# Recognition of a bacterial acylphosphatase by a helical minibinder

The target, a bacterial acylphosphatase: MKGVHLRIGGKVQGVFFRAFTRDLANSLGICGFVQNEPDGSVTVEAEGPAERIQSFIEGLRTGPPRAKVMTFALEEQPEKGYVGFELRR

The starting binder, 69 residues long: MSELERKIERAKRIFAAVRASGVMSEAMYRYINYYLRKAERDGNEEIIDWALRLLRILERYARERRRSQ

Backbone model:
Amino acid sequence: MKGVHLRIGGKVQGVFFRAFTRDLANSLGICGFVQNEPDGSVTVEAEGPAERIQSFIEGLRTGPPRAKVMTFALEEQPEKGYVGFELRR
Amino acid sequence: MSELERKIERAKRIFAAVRASGVMSEAMYRYINYYLRKAERDGNEEIIDWALRLLRILERYARERRRSQ
Repeated sequence: MKGVHLRIGGKVQGVFFRAFTRDLANSLGICGFVQNEPDGSVTVEAEGPAERIQSFIEGLRTGPPRAKVMTFALEEQPEKGYVGFELRR
Repeated sequence: MSELERKIERAKRIFAAVRASGVMSEAMYRYINYYLRKAERDGNEEIIDWALRLLRILERYARERRRSQ
């Protein structure tokens, strides 16, 4: 099990990014949340098996068709015990 | 058959296989299906390329899931 904290910048709000993230997480069995930030970025916290986390990250770098991911900050973090994947805000 | 038409057919084939594997949520299925149908109608290669990238991620997961069973 691996936990990550992501801060994703670019054209990522108002382009279906949070819903895409939730749907991808549900397909890959990832738990955590996604949230818009006031500065226009998106925060994602995710935990799951390391291979699935890598696939999830690849999917988020791709993003939905209308998004433009320009920055992608990743930090590892301890597991927090998330259940399911929540679309916040 | 054009290069784009071959790419679209490949995307449809991979999409069907990933759907059959059971790894796609219903929401993800509807999302990808919408864009594939729109891209096919519009000849939008960029959207087909996007769909292929996402489908390959899901296909890899489906294969790994089978190995773990």

The site spans two target helices and a loop. One helix presents Phe20, Asp23, Leu24, Asn26, Ser27 and Leu28, and the other Glu51, Arg52, Ser55, Glu58 and Thr62. The loop continues through Gly63, Pro64 and Pro65. The binder meets this surface with its second and third helices and the loop preceding the second.

All structures and binding outcomes here are computer predictions, not measurements. Each round mutates the running best, which is replaced only when a variant ranks better.

## The helical contact face

Round 1 makes Y61H in the binder's third helix, where Tyr61 lies against target Leu28 and Arg52. The mutation seems to help predicted binding and is carried forward. His61 keeps both contacts and adds a hydrogen bond to the backbone of target Ser27, while binder Trp50 gains contact with target Thr62. The smaller ring may place a polar atom better for reaching that backbone.

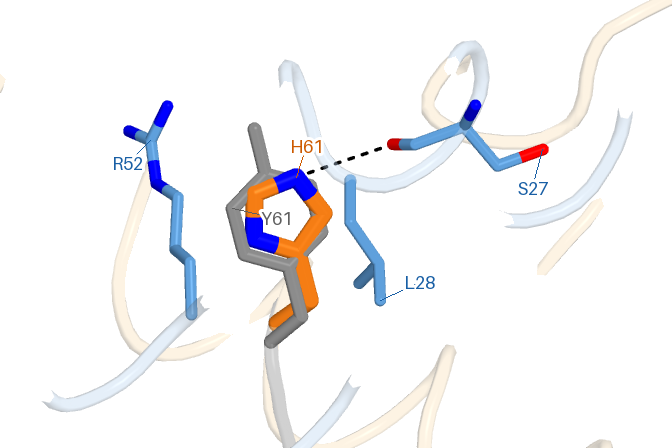
Y61H beside target Ser27, Leu28 and Arg52, with the old side chain gray, the new one orange and target residues blue. Dashes in these pictures mark polar contacts in a single prediction; the text goes by what most predictions agree on, which may be fewer bonds.

Round 2 tries W50M. Binder Trp50 rests on target Thr62 and Pro65 and hydrogen-bonds to the Gly63 backbone. What W50M does, in the model, is reduce binding, so tryptophan stays. Methionine preserves the packing but has no counterpart to the indole NH, and the missing hydrogen bond is the likely cost.

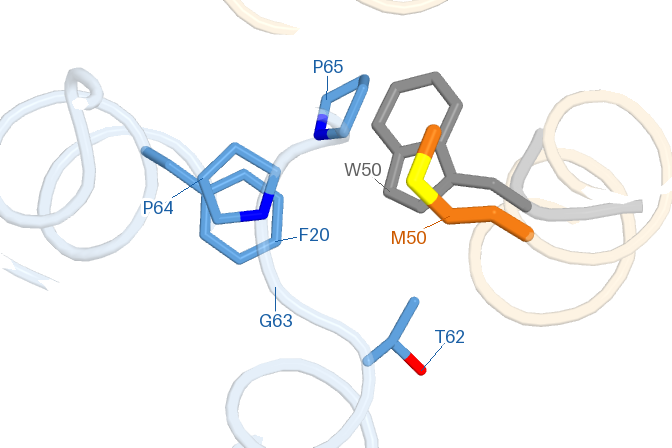
W50M beside target Thr62, Gly63, Pro64 and Pro65.

Round 3 makes M28F+L54N. Binder Met28, in the second helix, touches target Asp23 and Leu24, and Leu54, in the third, touches target Phe20. For this pair, the model expects binding to fall, and neither is kept. Phe28 additionally reaches target Phe20 and Ser27, and Asn54 still meets Phe20. A polar amide may suit that aromatic surface poorly, or the new ring may crowd it; the effects cannot be separated.

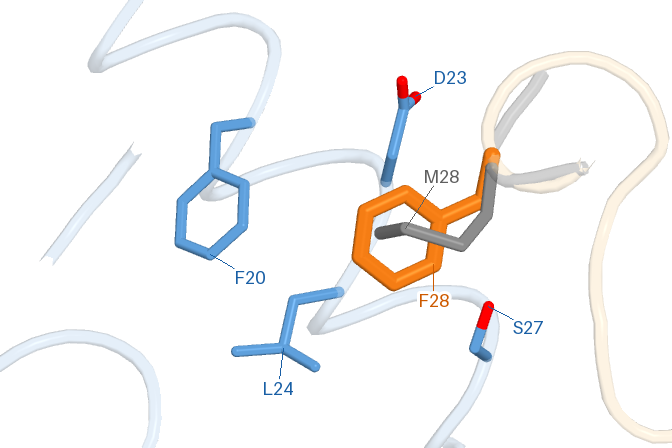
M28F among target Phe20, Asp23, Leu24 and Ser27.

Round 4 tests E64A, removing a third-helix carboxylate that grazes target Glu51. The prediction for E64A on this target is a probable wash, and Glu64 remains. Alanine finds no lasting partner, and binder Trp50 loses its contact with target Thr62. Any repulsion between the two glutamates appears to matter little.

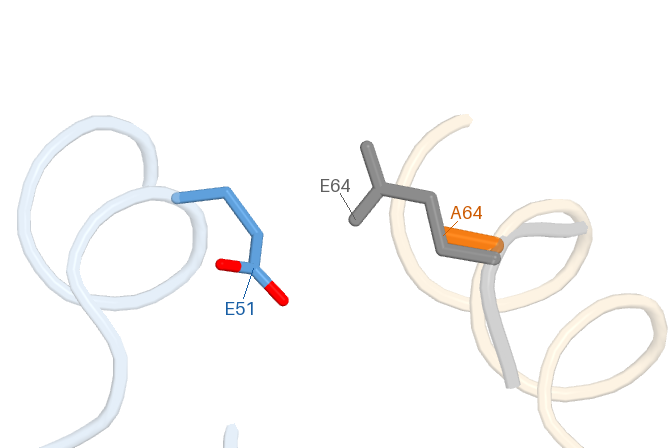
E64A opposite target Glu51.

Round 5 introduces R60Q one turn away, where binder Arg60 forms a salt bridge with target Glu58 and a hydrogen bond to Ser55. The R60Q complex is predicted to be less tight than that of the running best, and the variant is dropped. Glutamine holds neither partner, and binder Trp50 leaves target Thr62. New contacts from binder Ser25 and Ala27 apparently cannot make up for the lost charge pairing.

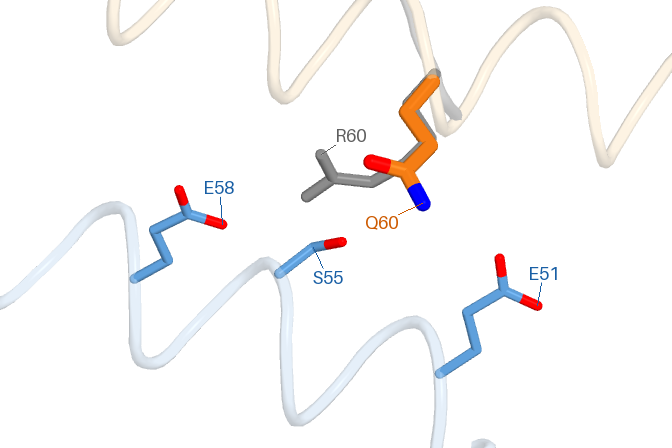
R60Q near target Glu51, Ser55 and Glu58.

Round 6 makes L54M, replacing the binder leucine that sits on target Phe20. In this variant, computed recognition is about equal to that of the running best, which keeps Leu54. Methionine lies on the same ring, suggesting that either nonpolar chain, being of similar volume, can fill the space.

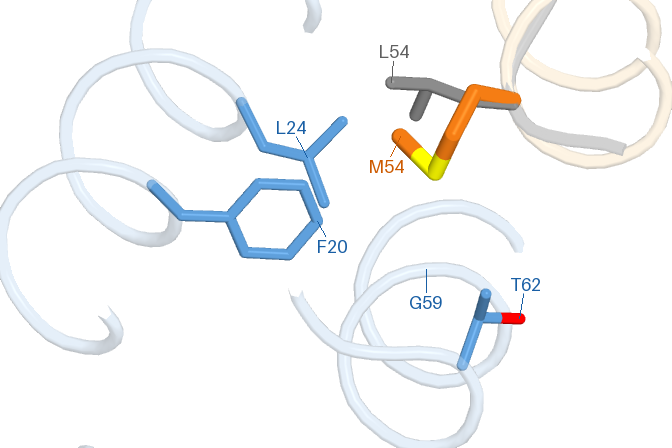
L54M beside target Phe20, Leu24, Gly59 and Thr62.

## The binder loop and the nonpolar center

Round 7 combines V23N+A27G. Binder Val23, in the loop, brushes target Ser27, and binder Ala27, early in the second helix, brushes target Asp23. The pair seems to help binding in the model, and both are carried forward.

The new residues remain marginal contacts, with Asn23 also approaching target Arg52. The larger change is at binder Ser25, which gains hydrogen bonds to target Ser27 and the Asp23 backbone and settles against Asn26. Binder His61 loses its bond to the target Ser27 backbone, and Trp50 its contact with target Thr62. The pair may let the loop seat more closely, though neither mutation can be credited alone.

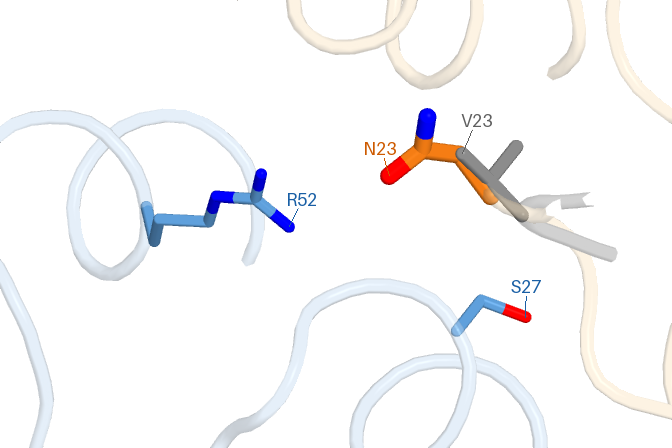
V23N near target Ser27 and Arg52.

Round 8 makes I57D+L58M in the third helix. Binder Ile57 lies across target Ser55 and Glu58, and binder Leu58 meets target Leu28. What the pair does, essentially, is reduce predicted binding sharply, and it is discarded. Asp57 hydrogen-bonds to target Ser55 and Met58 touches target Ser27, but the binder shifts. Its Tyr34 and Tyr35 gain contacts around the target's proline loop, while its Ser25 loses much of its network. A carboxylate placed near target Glu58 is a plausible cause, although Met58 may contribute.

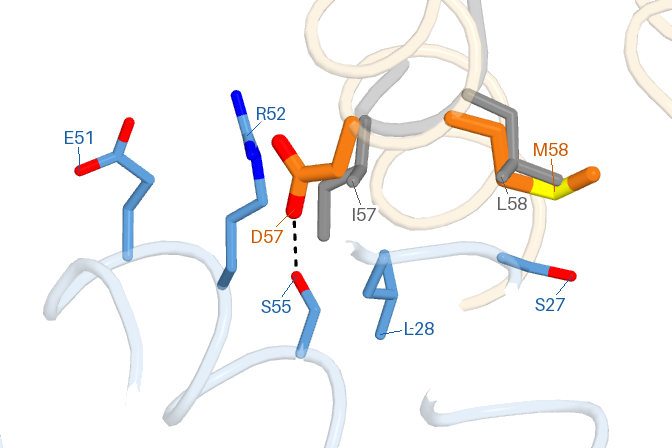
I57D+L58M near target Ser27, Leu28 and Ser55, with the old binder laid onto the new pose.

Round 9 brings Y31L+R53L+I57V+L58G. Binder Tyr31, in the second helix, spans target Phe16, Phe20, Pro64 and Pro65. Binder Arg53 skims target Thr62, while Ile57 and Leu58 cover target Ser55, Glu58 and Leu28. For this set, the model expects binding to fall steeply, and none is kept. The variant cannot be placed reliably, so no new contacts can be read. Shrinking several side chains together may remove too much packing, and glycine may weaken the helix.

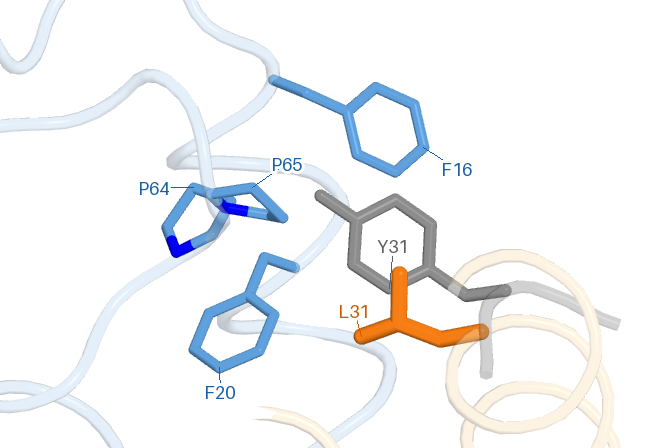
Y31L near target Phe16, Phe20, Pro64 and Pro65, with the variant laid onto the earlier design's pose.

Round 10 tries N23D+M28Y+Y35R+R53Q. Binder Met28 nestles among target Phe20, Asp23 and Leu24, and Tyr35 rests on target Pro65. Binder Asn23 lightly touches target Ser27 and Arg52, as Arg53 does target Thr62. The forecast on this target is a probable impairment, and a large one, so the set is rejected. Again the binding geometry is uncertain. Crowding at binder position 28 or loss of the ring against proline could be responsible, but no contacts are available to decide.

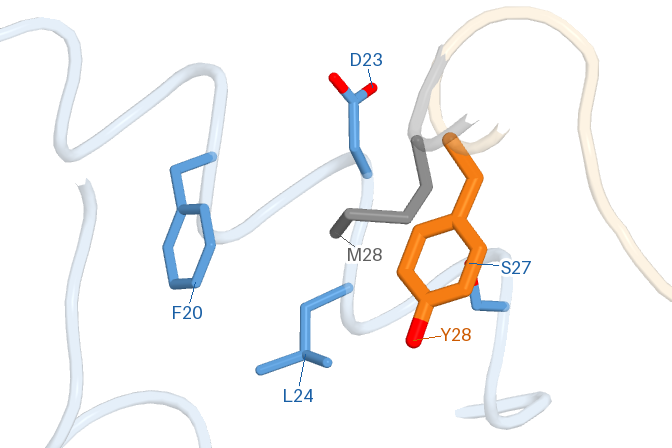
M28Y near target Phe20, Asp23, Leu24 and Ser27, with the variant laid onto the earlier design's pose.

Round 11 makes L54F, again at the binder leucine facing target Phe20. The modelled L54F complex is far less tight than that of the running best, and leucine stays. Phenylalanine touches both target Phe20 and Leu24, so the contacts alone do not explain the loss. Since methionine is tolerated here, a broad, rigid ring probably fits the space badly.

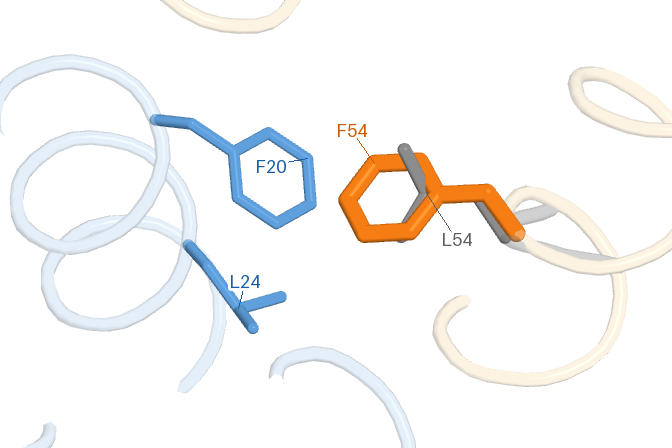
L54F against target Phe20 and Leu24.

Round 12 tests Y31M, replacing the binder tyrosine that reaches target Phe16, Phe20, Pro64 and Pro65. In the Y31M variant, predicted recognition is improved over the running best, and the mutation is carried forward. Met31 retains only target Phe20 as a partner, so added contact is not the explanation. A flexible chain without a hydroxyl may adapt to that ring more easily.

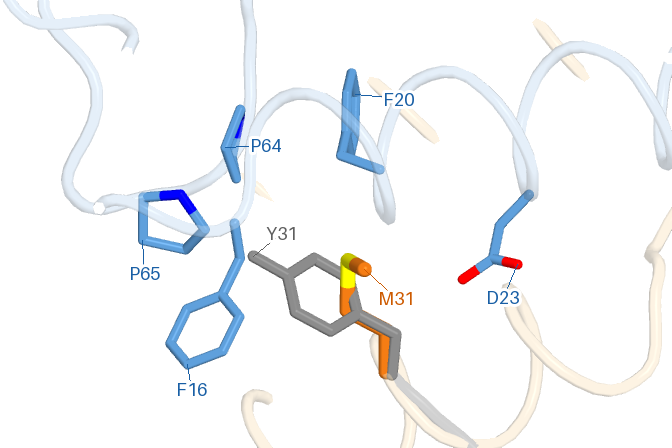
Y31M beside target Phe16, Phe20, Pro64 and Pro65.

## The rim and neighboring surfaces

Round 13 makes S25K+R60L. Binder Ser25 hydrogen-bonds to target Ser27 and the Asp23 backbone and touches Asn26, while binder Arg60 engages target Ser55 and Glu58. The pair seems to hurt computed binding and is set aside. Lys25 still lies against target Asn26 and Ser27, but of the hydrogen bonds only the one through its own backbone survives. Leu60 merely grazes target Ser55. The lost polar pairings probably explain the result, in line with R60Q.

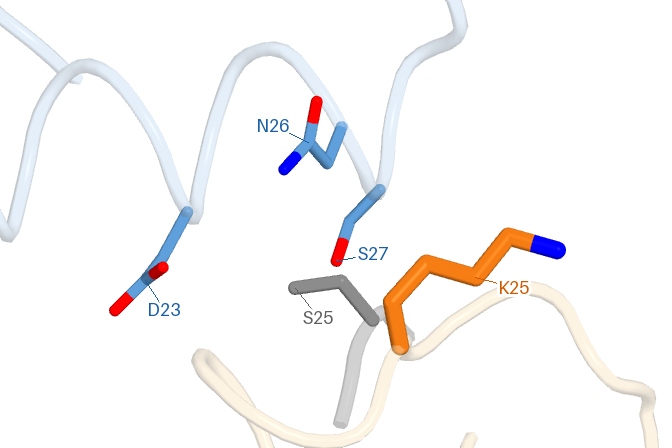
S25K beside target Asp23, Asn26 and Ser27.

Round 14 tries N23L in the binder loop, where Asn23 just reaches target Ser27 and Arg52. What N23L does is leave predicted binding about as it was, and it is not adopted. Leucine makes the same glancing contacts, and binder His61 gains a hydrogen bond to target Arg52. The position appears to accept polar and nonpolar side chains alike.

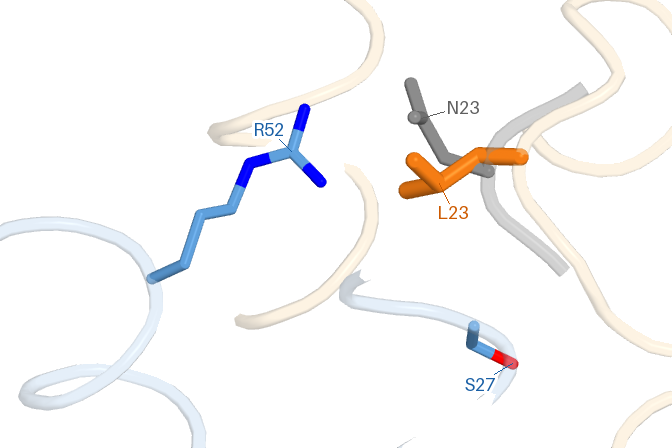
N23L near target Ser27 and Arg52.

Round 15 reverses a charge with E45R, at a third-helix position that has no persistent target partner. For E45R, the model expects binding to hold, and Glu45 is retained. Arginine finds no partner either, presumably leaving the charge too remote to matter.

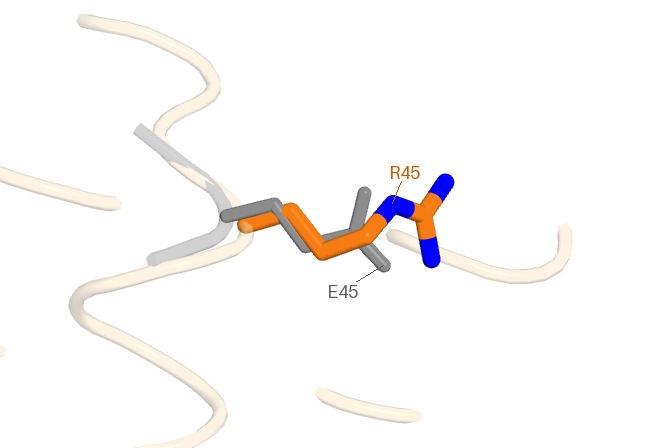
E45R, with no target residue close enough to be drawn.

Round 16 makes I47L, where binder Ile47 leans on target Pro65. On this target, I47L is computed to be a probable wash, so isoleucine stays. Leucine keeps the proline contact, and binder Leu54 gains one with target Thr62. The two isomers seem to supply equivalent nonpolar surface.

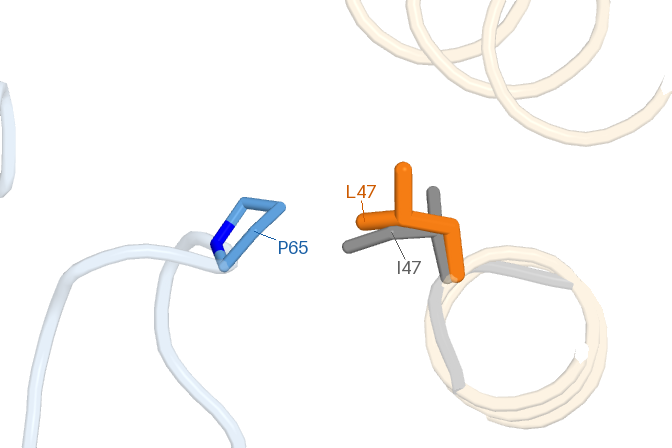
I47L against target Pro65.

Round 17 combines L4V+N23V+L54M+R65V. Binder Leu4, in the first helix, has no stable target contact, Asn23 skims target Ser27 and Arg52, and Leu54 sits on target Phe20. Binder Arg65 lies near the like charge of target Arg52. The variant's complex is predicted to be tighter than that of the running best, and all four mutations are carried forward.

Val4 still has no partner, Val23 brushes target Ser27, Met54 spans target Phe20 and Thr62, and Val65 just reaches target Arg52. Binder His61 regains its bond to the target Ser27 backbone while giving up contacts with Ser55. Relief of arginine repulsion is an attractive explanation, since L54M alone makes little difference in round 6, but no variant isolates R65V.

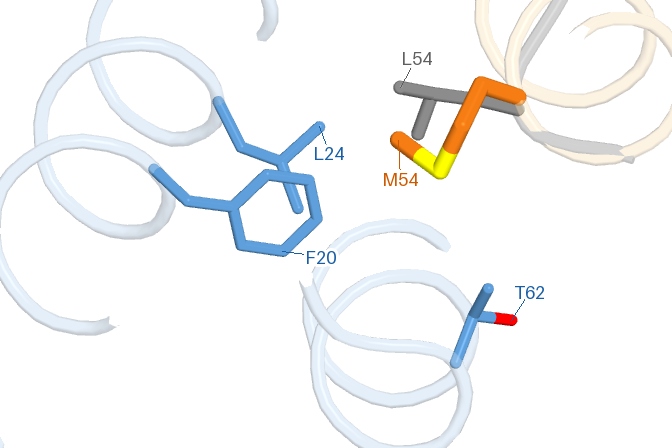
L54M beside target Phe20, Leu24 and Thr62.

Round 18 tests E9A in the binder's first helix, where Glu9 makes no sustained contact with the target. In the E9A variant, expected recognition matches that of the running best, and Glu9 stays. Alanine also lies outside the interface, which probably accounts for the indifference.

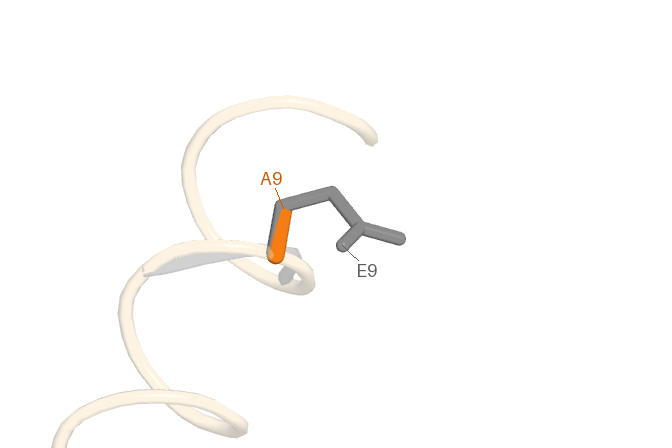
E9A, with no target residue near enough to appear.

## The interface as a whole

The overall best is the design from round 17: MSEVERKIERAKRIFAAVRASGVMSEGMYRMINYYLRKAERDGNEEIIDWALRMLRILERHAREVRRSQ

It carries L4V+A27G+Y31M+L54M+Y61H+R65V, position 23 having returned to valine. Its predicted binding is far better than that of the starting design, and its interface is modelled with confidence.

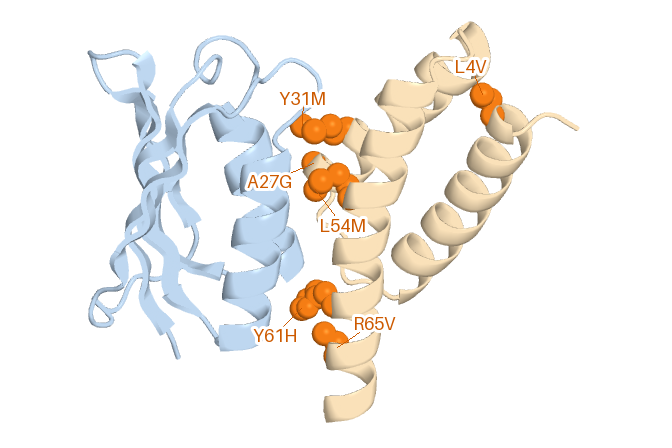
The final complex, with the target pale blue, the binder pale orange and side chains that differ from the start as orange spheres.

The predictions favor flexible, nonpolar side chains of moderate size around target Phe20, supplied here by binder Met28, Met31 and Met54. Leucine also serves at position 54, whereas phenylalanine is strongly disfavored. At the target's proline loop, they favor binder Trp50, which combines packing with a hydrogen bond to the target backbone, supported by Tyr35 and an aliphatic residue at 47.

Around this center, the favored binder has Ser25 bonding to target Asp23 and Ser27, Arg60 pairing with target Glu58, and His61 reaching the target Ser27 backbone. It keeps nonpolar Ile57 and Leu58 and has an uncharged residue at 65, although the evidence for these, and for Ser25, comes from combined mutations. Binder positions 9, 23, 45 and 64 tolerate the single substitutions tried. The predictions argue against removing the indole at 50 or the positive charge at 60 and, less certainly, against placing an acid near target Glu58 or replacing several packing residues at once.